A histidine on a helix lined with leucine and isoleucine marks this site on the SAP domain-containing protein of Staphylococcus hyicus. Its ring can both hydrogen-bond and pack against nonpolar side chains. The binder is a nanobody, and each chain is numbered sequentially, without an antibody numbering scheme. All structures and binding effects here are model predictions, so experiments might show something different.

Target sequence: MTEEINHELNAYDILILHMNNKREVGKEITNHHVLIENQINVKRHIDKLIEDDYLFITSNLEITLHYLKVPELKEILRKHKLKLGGNKPELIERIINNIGENSIEAPKVYLSTPKGDR

Starting nanobody: QVQLVESGGGSVQAGGSLRLSCAASGKTSRISVLGWFRQAPGKEREGVAALFLDEGFTYYADSVKGRFTVSLDNAKNTVYLQMNSLKPEDTALYYCAAFLDLSDDPYDRDIELYWGQGTQVTVSA

Predicted starting complex, target first:
């Protein structure tokens, strides 16, 4: 049995796409009542959205650090023996200026994208 | 909360055109997705065309590309669906939908879905 890949989005695809845009990988939203009532496999839908280029995963620190909580930002700073004081923007700037993207376990975040030739 | 009022449905012969309108009121500043879905008897409700306002892109189902156009009048908070070259397969109940982003912070997304009552589009051969 061979089925063509369906690139059309149903209501569940759109809901999952929108709910998980700008969301940390590993903390996907799966408990929305519409999804539970209809027994929707969120992981499968996310995988399809990534395959169809509606969703992608990024480790770009300029983007991903804004989606972490302050305690998480301080843990990154602590691991690299940097100062912990300051507000959230100051913590983010300190991480970016002092830690390279390749030198840490960068947080990963889902981002939605226009579907196109890449 | 948001209220959605649809208009413009009806019957038309194949090849004809219809324009659907959906006026949104209430907490419209929180709307992050606004657009159109359709449901034929015995089928799931499927996306037709939707504006992802925060992401800045427009979704169209492959079956309607080149024939349907979604647009938004921000001043009136009204989304339109221009349907050209209609086919019998387009026959369905068309729903306006709004997804509201009620998130209190950028970490936790709280999305609520609001639906209009639907407007029937019937395309005869």
């Amino acid at each position: 049995m061979t089925e063509e890949i369906n690139h059309e989005l149903n209501a569940y695809d759109i809901l999952i796409l929108h709910m998980n845009n700008k969301r940390e990988v590993g903390k996907e939203i799966t408990n929305h009542h519409v999804l539970i009532e209809n027994q929707i496999n969120v992981k499968r839908h996310i995988d399809k959205l990534i395959e169809d280029d509606y969703l992608f995963i990024t480790s770009n620190l300029e983007i991903t650090l804004h989606y972490l909580k302050v305690p998480e930002l301080k843990e990154i700073l602590r691991k690299h023996k940097l100062k912990l004081g300051g507000n959230k923007p100051e913590l983010i700037e300190r991480i970016i200026n002092n830690i390279g993207e390749n030198s840490i376990e960068a947080p990963k975040v889902y981002l939605s994208t226009p579907k196109g030739d890449r | 909360q948001v209220q959605l009022v649809e208009s413009g449905g009806g019957s038309v012969q194949a090849g004809g055109s219809l324009r659907l309108s959906c006026a949104a009121s209430g907490k419209t500043s929180r709307i992050s997705v606004l657009g159109w879905f359709r449901q034929a008897p015995g089928k799931e409700r499927e996306g037709v065309a939707a504006l992802f306002l925060d992401e800045g892109f427009t979704y169209y189902a492959d079956s309607v590309k080149g024939r349907f156009t979604v647009s938004l009048d921000n001043a009136k908070n009204t989304v339109y669906l221009q349907m050209n070259s209609l086919k019998p397969e387009d026959t369905a109940l068309y729903y306006c939908a709004a997804f509201l982003d009620l998130s209190d912070d950028p970490y936790d997304r709280d999305i609520e879905l609001y639906w209009g009552q639907g407007t029937q589009v019937t395309v005869s051969a």

## Design 1: positions 32, 57 and 109

The predicted effect of Ser32→Met + Phe57→Leu + Arg109→Ser on binding, judged against the starting nanobody, is a large reduction. Originally, Ser32 in CDR1 hydrogen-bonds to that histidine, the target's His18, and Phe57 in CDR2 rests on target Thr113 and Pro114. Arg109 in CDR3 bonds to the target backbone at His18 and Asn21, a reach serine probably cannot match. The variant has no reliable pose, so its contacts are unknown.

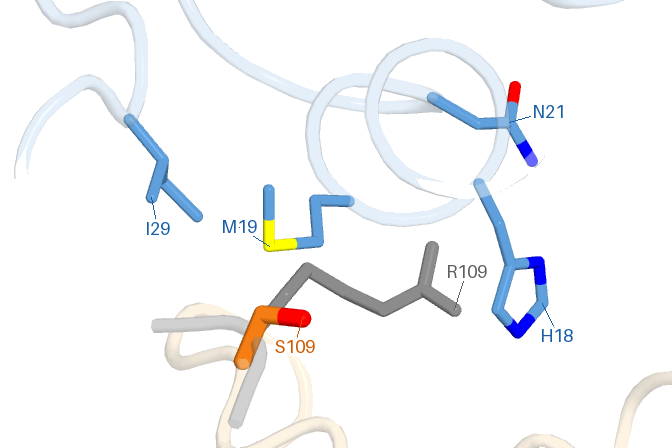
Arg109→Ser overlaid on the earlier pose near target His18, Met19, Asn21 and Ile29, with the old side chain gray, the new one orange and target residues blue. Throughout, dashed lines are the polar contacts of just the one model drawn; the text goes by what most predictions agree on, which may be fewer bonds.

## Design 2: positions 33, 52 and 59

The Val33→Ala + Phe52→Val + Tyr59→Arg variant is predicted to bind less tightly than the starting nanobody. Val33 in CDR1 ordinarily touches target His18. In CDR2, Phe52 covers target Ile14 and Leu17, while Tyr59 lies against target Leu9, Ile14 and Tyr54 and bonds to the Leu9 backbone. No trustworthy pose emerges, but smaller or charged side chains plausibly suit this greasy surface poorly.

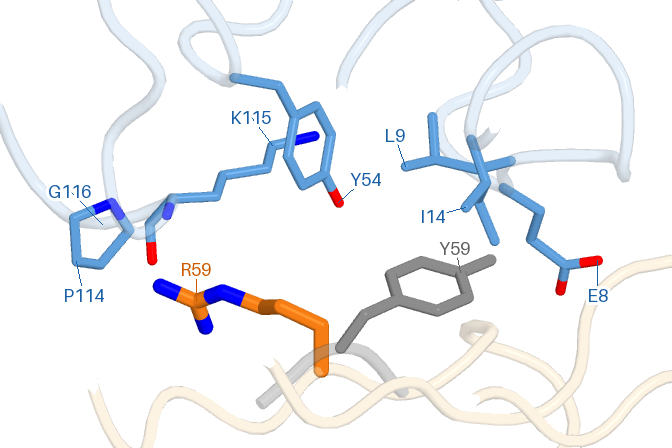
Tyr59→Arg overlaid on the earlier pose near target Glu8, Leu9, Ile14 and Tyr54.

## Design 3: positions 55, 59 and 108

With Glu55→Asp + Tyr59→Val + Asp108→Asn, predicted binding gets much worse, and the placement becomes uncertain. Glu55 in CDR2 starts out hydrogen-bonded to target His18, Asn21 and Ser112, which the shorter aspartate may struggle to reach. Valine lacks Tyr59's ring and hydroxyl, while Asp108 in CDR3 has no stable contact to lose.

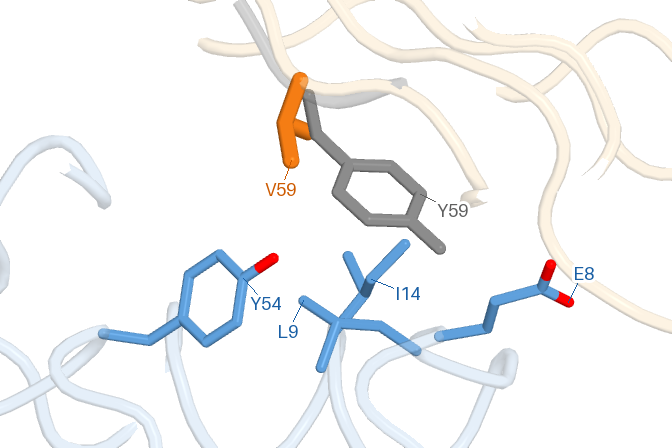
Tyr59→Val overlaid on the earlier pose near target Glu8, Leu9, Ile14 and Tyr54.

## Design 4: positions 32, 52 and 59

Ser32→Asp + Phe52→Ser + Tyr59→Ser amounts to a large predicted setback, again without a dependable pose. Two serines probably cannot replace the rings covering target Leu9, Ile14 and Leu17. Aspartate also brings a charge to the position beside target His18, so the cause cannot be narrowed to one substitution.

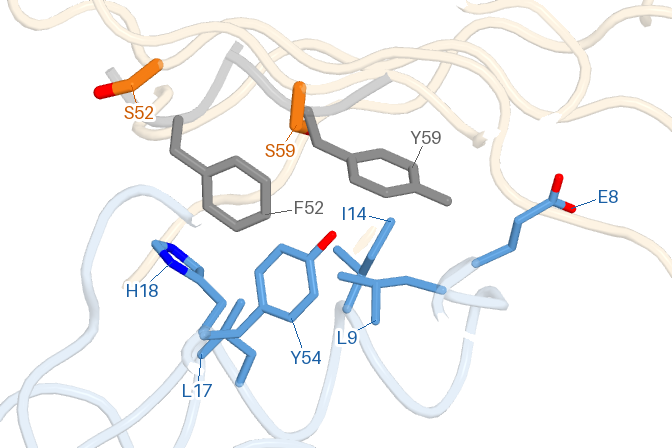
Phe52→Ser and Tyr59→Ser overlaid on the earlier pose near target Leu9, Ile14, Leu17 and Tyr54.

## Design 5: positions 32, 54 and 107

In the mutant Ser32→Ala + Asp54→Ser + Tyr107→Ala, predicted binding is enhanced. Ala32 gives up serine's hydrogen bond and only grazes target His18, as does Ser54 in CDR2, where aspartate had no lasting contact. Ala107 in CDR3 keeps the backbone bond to target Arg23 and the packing on target Lys69, so the tyrosine ring appears dispensable.

Elsewhere, Val33 shifts from target His18 to Ile14, Phe52 gains target Leu9, and framework Phe37 gains target Asn10. Glu55 loses its bond to target Asn21, and Tyr59 leaves target Ile14. Smaller side chains may let the nanobody settle differently, though none can be credited alone. All three substitutions carry forward in the best design so far.

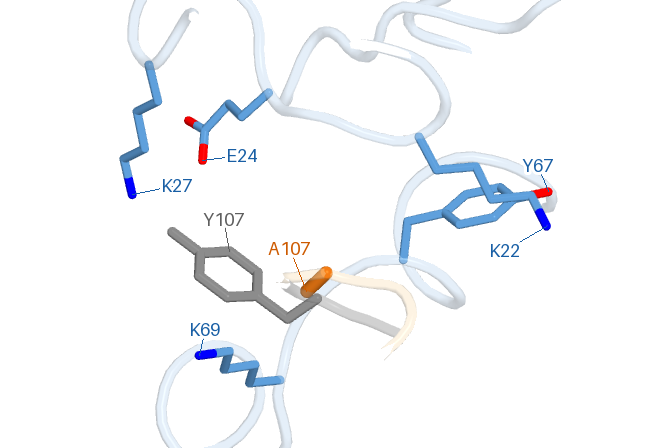
Tyr107→Ala near target Lys22, Tyr67 and Lys69.

## Design 6: positions 52 and 109

The computed effect of Phe52→Tyr + Arg109→Leu, judged against the best design so far, is a large reduction in binding, with no credible pose. Phe52 sits among target Leu9, Ile14, Leu17 and His18, where an added hydroxyl could be awkward to bury. Leucine might mimic Arg109's packing on target Met19 and Ile29, but its side chain cannot bond to the target's His18 backbone.

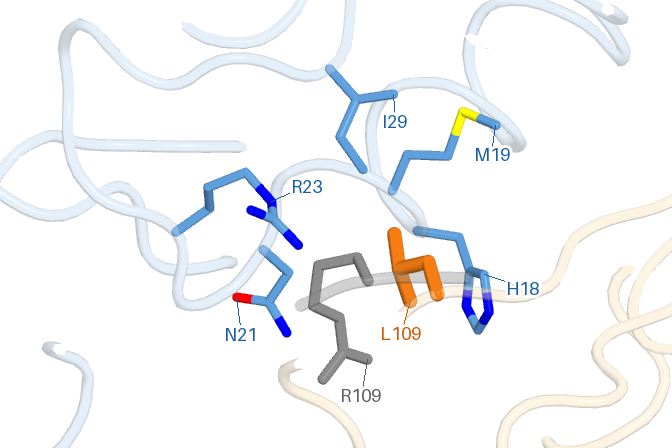
Arg109→Leu near target His18, Met19, Asn21 and Ile29.

## Design 7: positions 55, 105 and 113

The Glu55→Gln + Asp105→Pro + Leu113→Phe variant is expected to bind far less tightly than the best design so far. Glutamine removes the charge from a side chain bonded to target His18 and Ser112. In CDR3, Asp105 and Leu113 merely brush target Lys69 and Ala11, respectively. Proline or a bulky ring might distort that loop, but without a reliable pose this remains a guess.

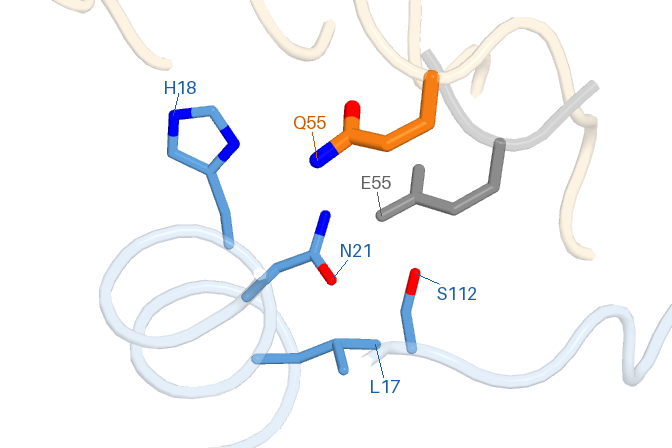
Glu55→Gln near target Leu17, His18, Asn21 and Ser112.

## Design 8: positions 52, 111 and 112

When it comes to Phe52→Met + Ile111→Pro + Glu112→Arg, modelled binding gets much worse, and the pose is unresolved. Methionine replaces Phe52's flat ring on the target helix with a flexible chain. In CDR3, Ile111 packs against target Leu15, His18 and Met19 and makes a backbone bond to target His32, all of which proline could disturb. Arginine reverses the charge of Glu112, which hydrogen-bonds to target His33.

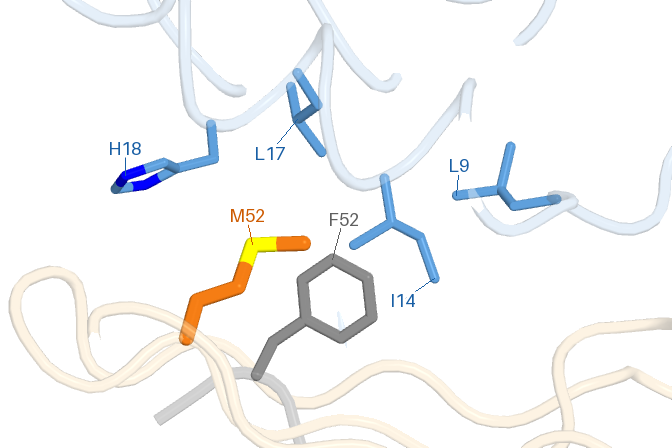
Phe52→Met near target Leu9, Ile14, Leu17 and His18.

## Design 9: positions 105 and 113

Asp105→Glu + Leu113→Gly is a major predicted setback, leaving no convincing pose. The faint original contacts, with target Lys69 and Ala11, do not explain this. One possibility is that Leu113 supports the shape of CDR3, which flexible glycine would loosen.

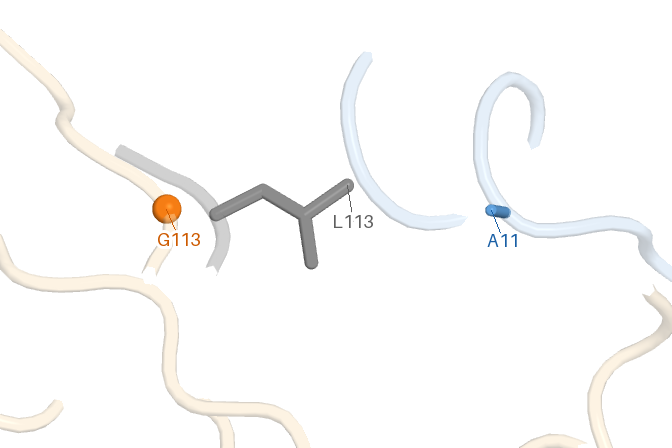
Leu113→Gly near target Ala11.

## Design 10: positions 105 and 106

For the mutant Asp105→Arg + Pro106→Ala, predicted binding is roughly preserved. The old CDR3 residues skim target Lys69 and Lys22, and neither replacement makes a lasting contact. Asp108 gains a salt bridge to target Arg23, and Arg109 bonds to the target's Met19 backbone, while Glu55 loses target Ser112 and Ala107 loses its bond to target Arg23. These changes may cancel, and the pair is not kept.

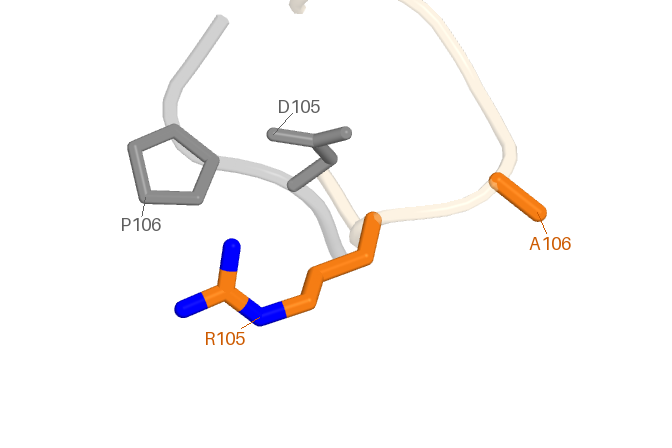
Asp105→Arg and Pro106→Ala, with the old binder overlaid on the new pose and no target residue near enough to draw.

## Design 11: positions 57 and 59

The predicted effect of Phe57→Tyr + Tyr59→Ser is a large drop in binding from the best design so far, with no dependable placement. Phe57 lies against target Tyr54, Pro114 and Lys115, and tyrosine retains its ring. Losing Tyr59's packing and hydrogen bond at target Leu9 seems the likelier cause, since every design replacing it fares worse, though always alongside other substitutions.

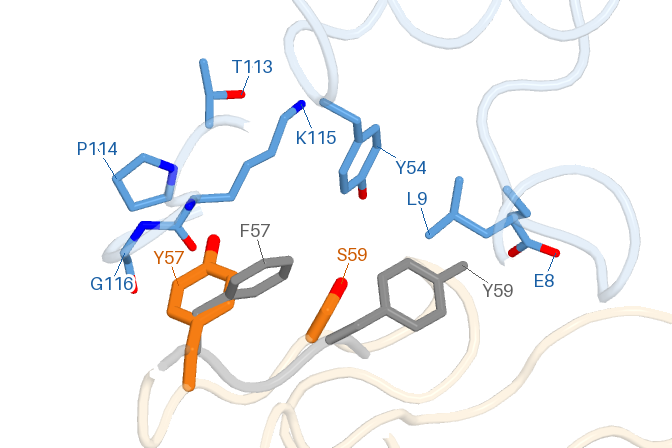
Phe57→Tyr and Tyr59→Ser overlaid on the earlier pose near target Leu9, Tyr54, Pro114 and Lys115.

## Design 12: positions 33 and 107

The Val33→Thr + Ala107→Pro variant is predicted to bind more tightly than the best design so far. Threonine, shaped much like valine, keeps the packing on target Ile14 and adds a hydrogen bond to target His18. Pro107 loses the backbone bond to target Arg23 but packs on target Tyr67 as well as Lys69, and may stiffen CDR3. Ala32 now rests on target His18, while Phe52 and Glu55 let go of it. Either substitution could drive the gain, and both carry forward.

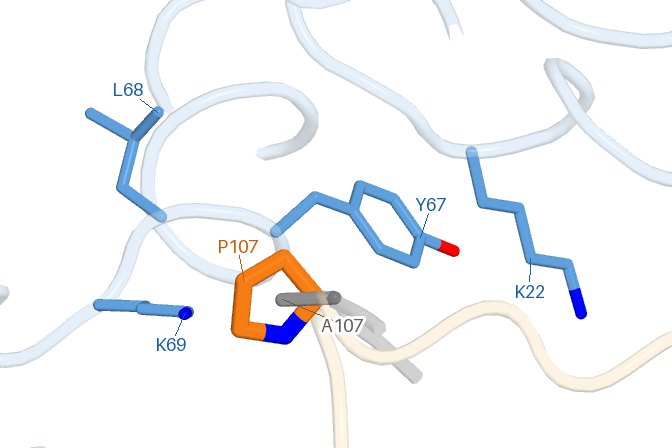
Ala107→Pro near target Lys22, Tyr67, Leu68 and Lys69.

## Design 13: positions 55, 58 and 107

With Glu55→Leu + Thr58→Gln + Pro107→Gln, predicted binding stays about where it was. Leu55 trades the hydrogen bond to target Ser112 for added packing on target Leu17 and His18. Gln58 in CDR2, like threonine, only skims the target's tail around Asp117. Gln107 swaps packing on target Tyr67 for hydrogen bonds to target Lys22, Arg23 and Tyr67. The trades appear to balance, and none is kept.

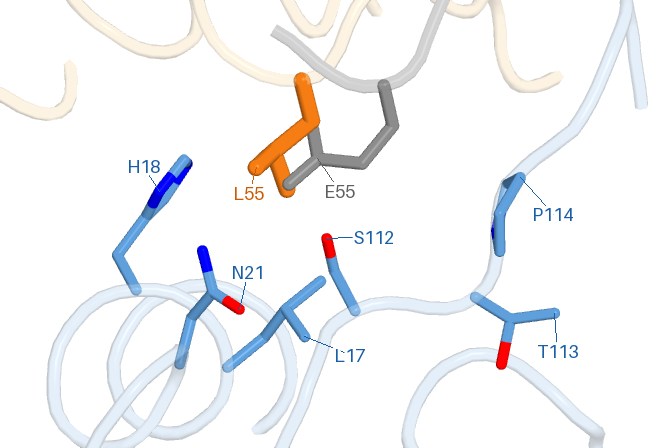
Glu55→Leu near target Leu17, His18, Asn21 and Ser112.

## Design 14: positions 55 and 111

Glu55→Tyr + Ile111→His is a predicted setback. Tyr55 keeps the bond to target Ser112 and adds contacts with target Asn21 and Pro114. His111 gains bonds to target His32 and the His18 backbone but loses isoleucine's packing on target Leu15. Meanwhile, Arg109 loses both its bond to that same backbone and its packing on target Met19. The new polar contacts apparently fail to repay these losses.

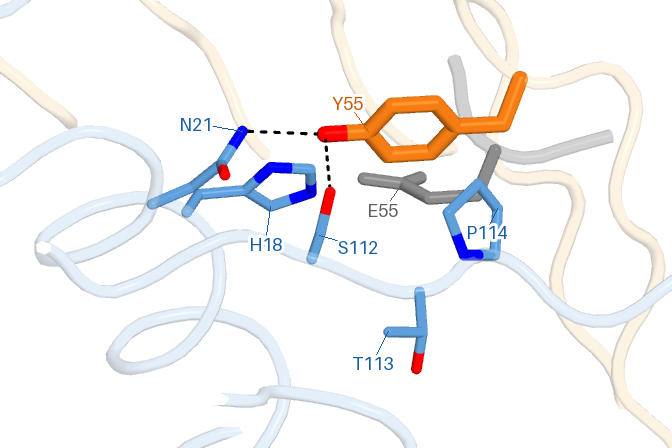
Glu55→Tyr near target His18, Asn21, Ser112 and Pro114.

## Design 15: positions 32, 33 and 107

In the mutant Ala32→Ser + Thr33→Ile + Pro107→Ser, predicted binding is greatly diminished. Ser32 regains its hydrogen bond to target His18, but Ile33 only packs on that ring, losing threonine's bond and its contact with target Ile14. Ser107 recovers the backbone bond to target Arg23 while leaving target Tyr67 and Lys69. Phe52 also loses target Leu9, and Glu55 loses target Ser112. The lost contacts probably outweigh the restored bonds and the gains at binder positions 57 to 59.

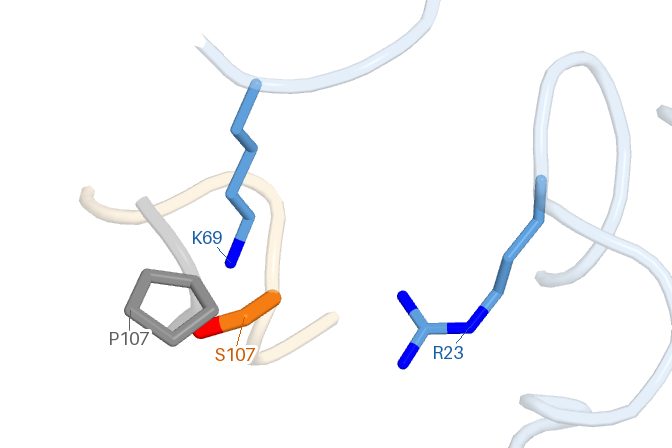
Pro107→Ser near target Arg23 and Lys69, with the old binder overlaid on the new pose.

## What this target wants

The best overall is design 12, which differs from the start by Ser32→Ala + Val33→Thr + Asp54→Ser + Tyr107→Pro. It is predicted to bind far better than the starting nanobody, with a confidently modelled interface.

Final nanobody: QVQLVESGGGSVQAGGSLRLSCAASGKTSRIATLGWFRQAPGKEREGVAALFLSEGFTYYADSVKGRFTVSLDNAKNTVYLQMNSLKPEDTALYYCAAFLDLSDDPPDRDIELYWGQGTQVTVSA

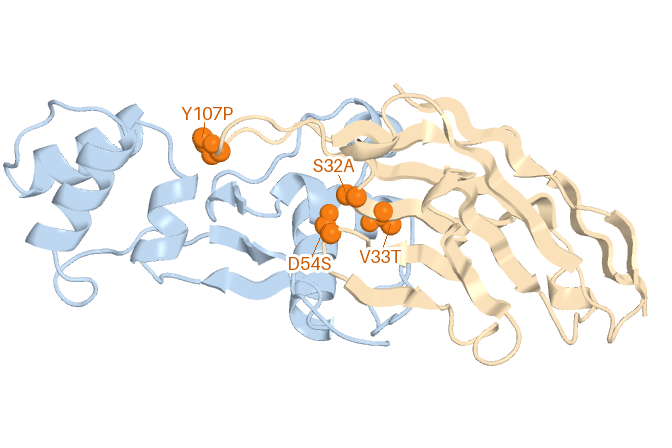
The final complex, with the target pale blue, the binder pale orange and side chains that differ from the start as orange spheres.

The predictions favor nonpolar cover for the target's Leu9, Ala11, Ile14, Leu15 and Leu17, supplied by the binder's Phe37, Phe52, Tyr59, Phe99 and Ile111. At target His18, they favor compact CDR1 residues, with Ala32 packing and Thr33 hydrogen-bonding, while the long Arg109 reaches the target backbone. Against target Tyr67 and Lys69, proline suits binder position 107, and glutamine appears workable. Binder positions 55, 105 and 106 tolerate some replacements, though only in certain combinations.

The predictions disfavor designs that replace the binder's Phe52, Phe57, Tyr59, Arg109, Ile111 or Leu113, or that put bulk or charge at position 32. Because the substitutions always come in groups, these are patterns and not isolated effects. Across them, the models favor keeping the hydrophobic packing intact over trading it for extra hydrogen bonds.